Scientist: The target is FMN dependent NADH:quinone oxidoreductase from Gammaproteobacteria: MSKVLVLKSSILAGYSQSNQLSDYFVEQWREKHSADEITVRDLAANPIPVLDGELVGALRPSDAPLTPRQQEALALSDELITELKAHDVIVIAAPMYNFNISTQLKNYFDLVARAGVTFRYTEKGPEGLVTGNAMWSIGVKPSLSPAAVGSIKMAQRIW

The starting minibinder is: SHFERQLVMRIIDFIKLLGEEVEEIEVSTNEEKAEIEKEIKGNVLITKIKTKKGKEFIILLDLN

Colleague: Every binding outcome here rests on a predicted structure, so both are computed, not measured.

Scientist: What happens with E20Q in a binder loop and I58K in strand 3?

Colleague: Predicted binding is weaker. Binder I58 lies against the target's F25, W29, V89 and V91, pairing its backbone with I90 and I92. The mutant cannot be placed reliably. Burying a charge there is the likely cost, though E20Q, at a position without lasting contact, isn't tested separately.

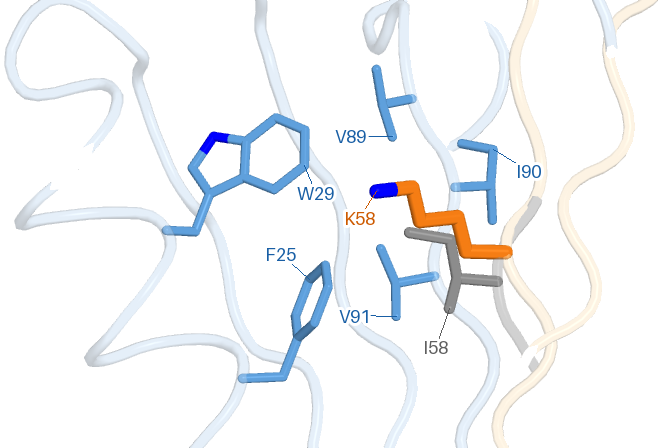
I58K beside target F25, W29, V89 and V91, with the old side chain gray, the new one orange and target residues blue. The close-ups each come from a single predicted structure, whose polar contacts are dashed; the text follows the consensus of the predictions, so the two can differ.

Scientist: And F14Y in helix 1 with I58L?

Colleague: The pair is predicted to be tolerated, without gain, so the starting design remains the incumbent. Binder L58 keeps the backbone pairing but loses target W29 and V89. Position 14 holds target F109 and exchanges V112 for K106.

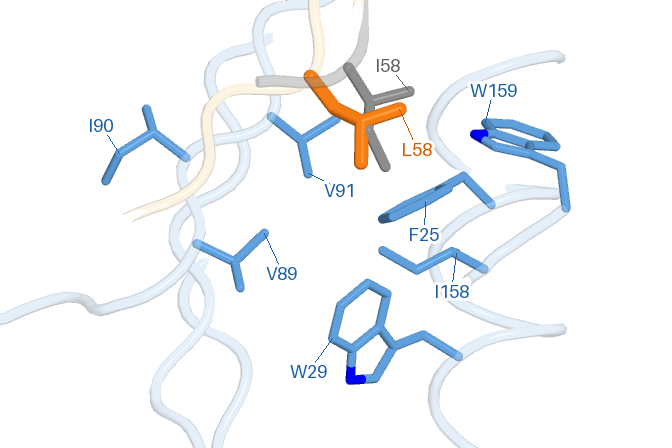
I58L among target F25, W29, V89 and V91.

Scientist: What about F14Y alone?

Colleague: It is favored by the calculation and becomes the incumbent. Tyrosine keeps a ring against target F109 and reaches K106, which may suit its polar hydroxyl. The binder shifts, and its L17 gains a backbone hydrogen bond to target T118. Evidently I58L cancels this benefit, perhaps by filling its pocket less well.

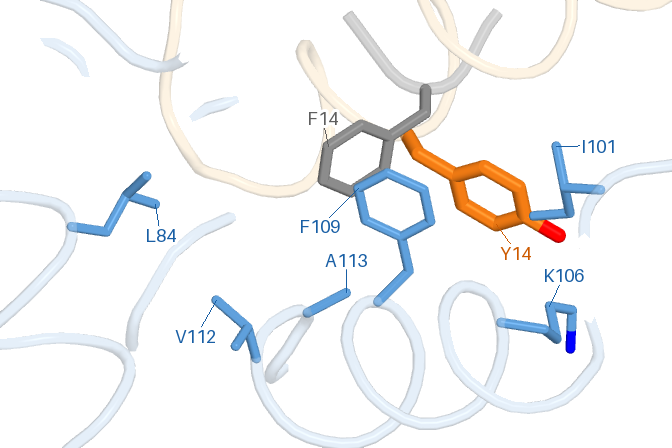
F14Y with target K106, F109 and V112.

Scientist: How do L17R in helix 1 and E24G in strand 1 fare?

Colleague: They are predicted to weaken binding. Arginine retains target T118 and F119 but loses leucine's nonpolar contacts with A113 and P126. Binder position 24 has no regular partner either way, but glycine could loosen the strand, so either mutation may contribute.

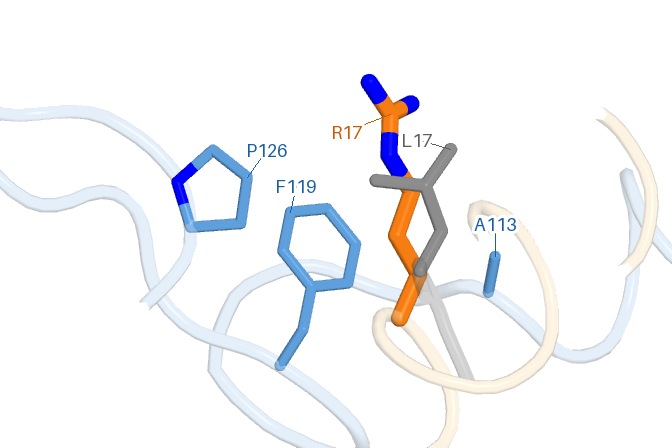
L17R near target A113, F119 and P126.

Scientist: What does the loop mutation E21F do?

Colleague: Predicted binding is much weaker. Binder E21 rests against target W136, whereas phenylalanine finds no lasting partner. The binder moves, its K16 leaving target W136 and its L17 losing the T118 bond, which suggests the damage spreads beyond the loop.

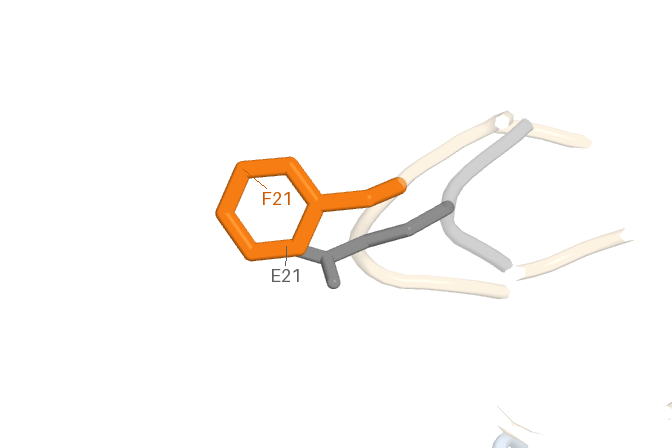
E21F, with the old binder laid onto the new pose.

Scientist: And E35K, in helix 2?

Colleague: That is predicted to strengthen binding and is carried forward. Both side chains only graze target Y24. The charge reverses and the pose changes, but the contacts don't explain the gain.

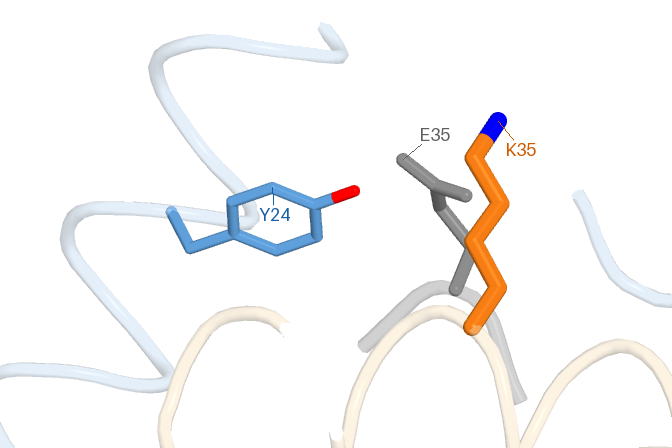
E35K beside target Y24.

Scientist: What about S28D in a loop with L61K in strand 3?

Colleague: The calculation disfavors them. Binder position 28 stays unengaged, while 61 goes from skimming target L21 and A94 to meeting M96. The accompanying shift may be the cost: binder R10 loses its hydrogen bond to target N100, and binder D62 leaves target S18.

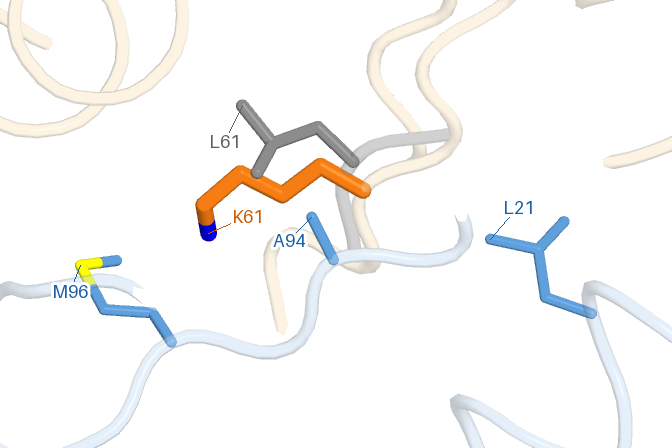
L61K with target L21, A94 and M96.

Scientist: How does I40L in helix 2 compare?

Colleague: It is predicted to be damaging. Both isomers contact target L21 and Y24, and binder D62 even gains a backbone bond to target A94, so the contacts leave this unexplained.

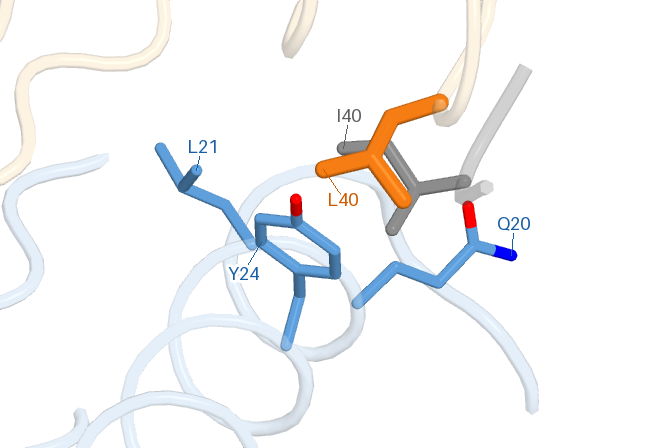
I40L beside target Q20, L21 and Y24.

Scientist: And Y14N together with L61H?

Colleague: Predicted binding is weaker. The small asparagine keeps target F109 but loses I101 and K106, while histidine, like leucine, only brushes target L21 and A94. Losing the aromatic ring is a plausible cause, though the pair doesn't isolate it.

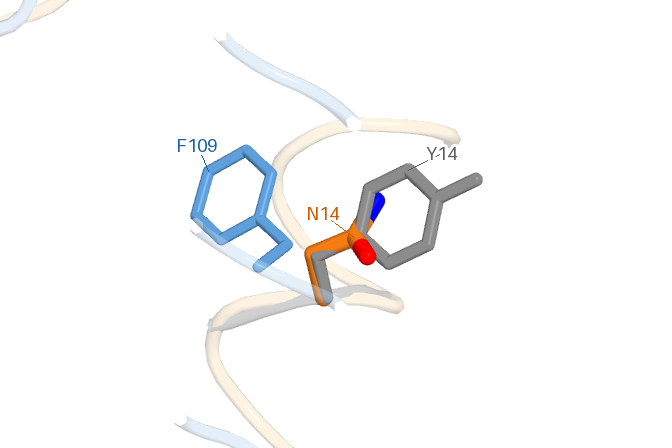
Y14N near target F109, with the old binder laid onto the new pose.

Scientist: What comes of L7I in helix 1 and G42M in a loop?

Colleague: They are predicted to be advantageous, and both join the incumbent. Glycine hardly reaches target Q17, whereas methionine spreads across Q17, Q20 and L21, plausibly covering unused surface. Binder I7 keeps target M96 and N100, trading I101 for F99. Hydrogen bonds also appear from binder E39 to target Y24, and from binder D62 to target A94 and M96. Neither mutation can take sole credit.

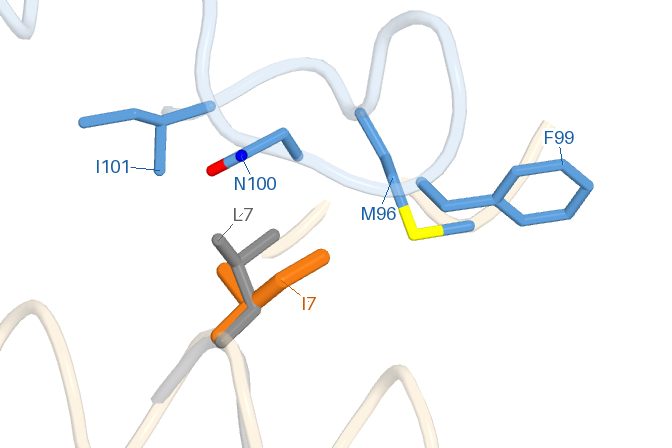
L7I among target M96, F99, N100 and I101, with the old binder laid onto the new pose.

Scientist: What about L17M with I40A?

Colleague: Predicted binding is about the same, so neither is kept. Methionine preserves leucine's partners and adds target I138. Alanine retains target Y24 but gives up L21 and a backbone bond to Q20. Gain and loss may balance.

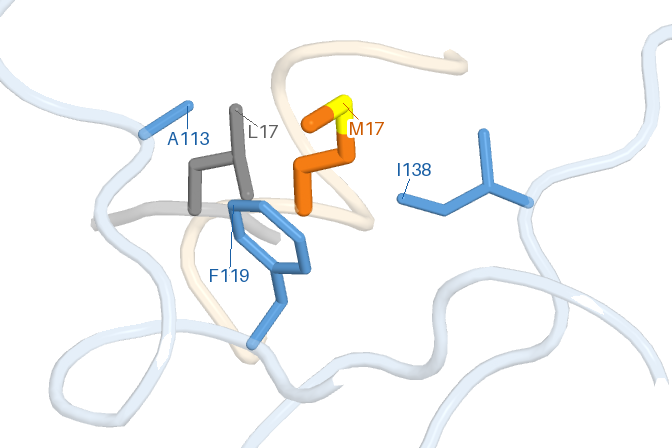
L17M with target A113, F119 and I138.

Scientist: And M9L in helix 1 with K41I in a loop?

Colleague: This mutant is strongly disfavored by the calculation. Binder M9 only grazes target L144, and neither K41 nor the replacements have steady partners. The harm may be indirect: the pose shifts, and binder E39 and I40 both lose target Y24.

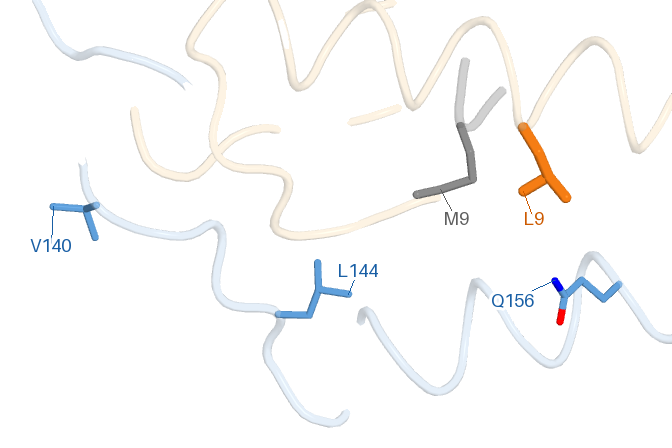
M9L near target V140, L144 and Q156.

Scientist: What does R10L do in helix 1?

Colleague: It is predicted to be tolerated, and the incumbent stays. A hydrogen bond to target N100 gives way to nonpolar contact with I101, suggesting that bond is replaceable.

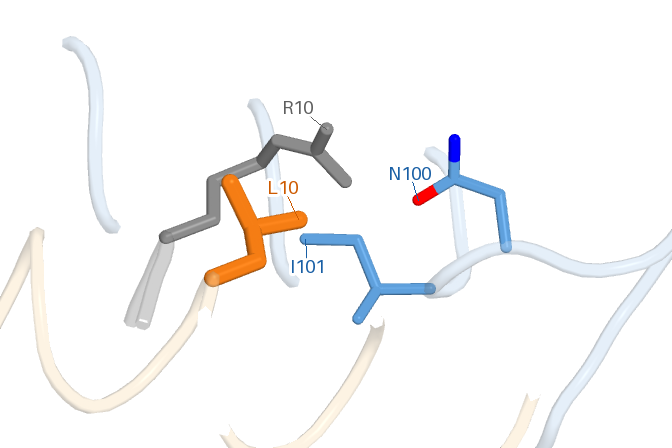
R10L beside target N100 and I101.

Scientist: And K16I, further along that helix?

Colleague: Predicted binding hardly changes, so lysine stays. It leans on target W136, while isoleucine merely skims G128. Binder R5 gains contact with target W159, possibly compensating.

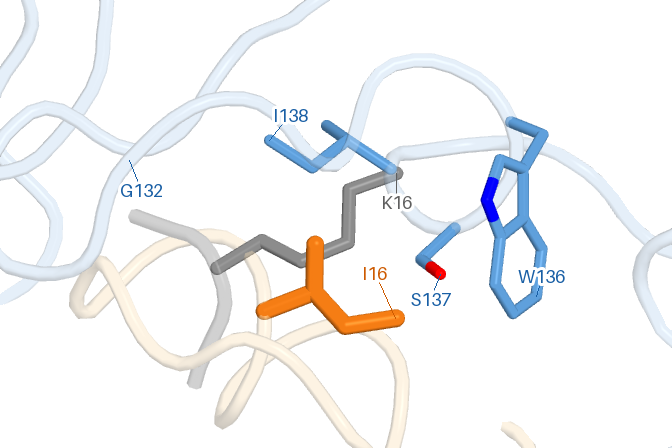
K16I near target G132, W136, S137 and I138.

Scientist: How about L18I in helix 1 and V22I in the following loop?

Colleague: Predicted binding is stronger, making this the incumbent. Binder I18 keeps target L84, V112 and A113, and position 22 loses a faint touch on W136. The gain may come from the adjusted pose, where binder K35 hydrogen-bonds to target Q28, and binder R5 and I7 reach target W159 and I101, respectively. The mutations' shares can't be separated.

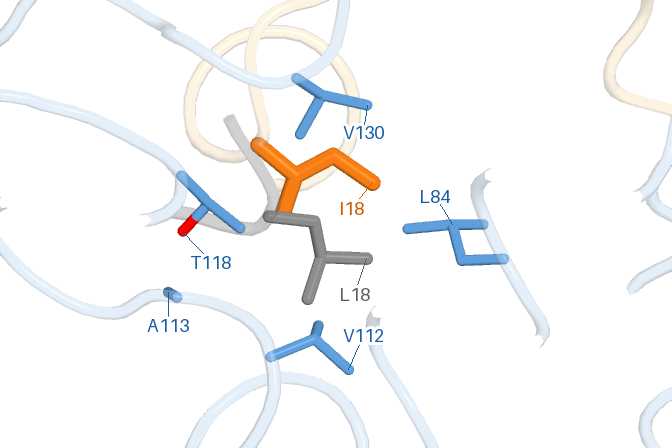
L18I among target L84, V112 and A113.

Scientist: What does I40L do in this background?

Colleague: Here it is predicted to be tolerated, but isn't adopted. Leucine again meets target L21 and Y24. Binder D62 gains target S18, while binder M42 loses target L21. The cost of this swap apparently depends on its surroundings.

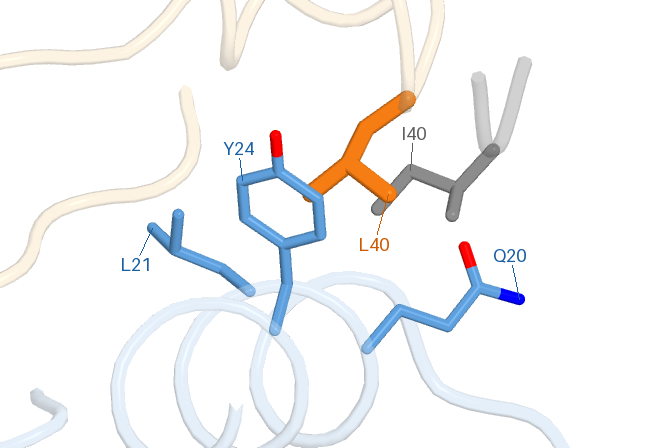
I40L with target Q20, L21 and Y24.

Scientist: And E56D with F57I, in strand 3?

Colleague: They are predicted to weaken binding greatly. Binder D56 still pairs with the backbone of target D88 and I90, and binder I57 still contacts I90. However, binder R5, I7 and I58 lose target W159, I101 and V89, respectively. The smaller side chains may reseat the binder, but other contacts form too, so the size of the loss is unexplained.

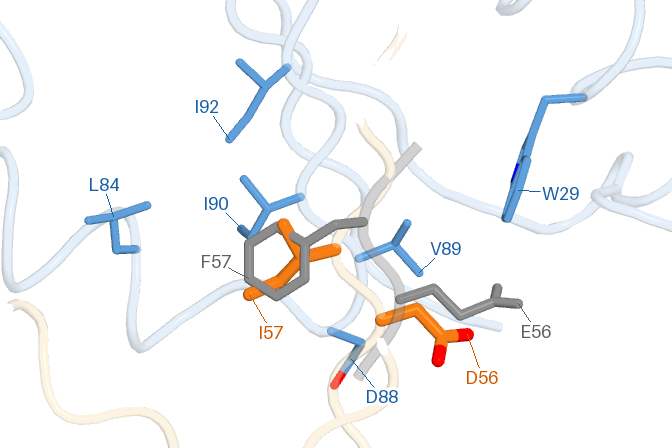
E56D and F57I beside target D88, V89 and I90.

Scientist: Which design is best overall?

Colleague: The one carrying L7I, F14Y, L18I, V22I, E35K and G42M. Its interface is confidently modelled, and predicted binding is far stronger than at the start: SHFERQIVMRIIDYIKLIGEEIEEIEVSTNEEKAKIEKEIKMNVLITKIKTKKGKEFIILLDLN

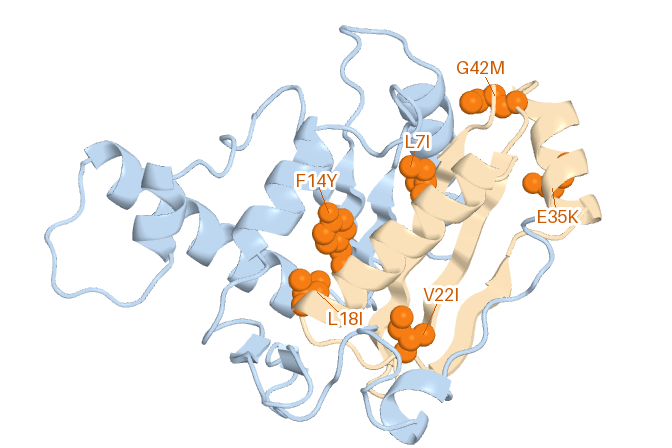
The final complex, with the target pale blue, the binder pale orange and side chains that differ from the start as orange spheres.

Scientist: So what does this target want from a binder?

Colleague: The predictions favor a strand whose positions 56, 58 and 60 pair with the target backbone from D88 to A94, with isoleucine at 58 against target F25, W29, V89 and V91. On helix 1, they favor tyrosine at 14 beside target K106 and F109, with hydrophobic side chains at 7, 11, 17 and 18. Around target Q17 to Q28, the preferred design offers nonpolar I40 and M42, plus hydrogen bonds from K35 and E39.

They argue against phenylalanine at binder position 21 and, on evidence from paired mutations only, against positive charge at 17, 58 or 61 and a small polar residue at 14. The pairs E56D with F57I and M9L with K41I are also best avoided, since even conservative or peripheral changes can shift the pose and sharply weaken predicted binding.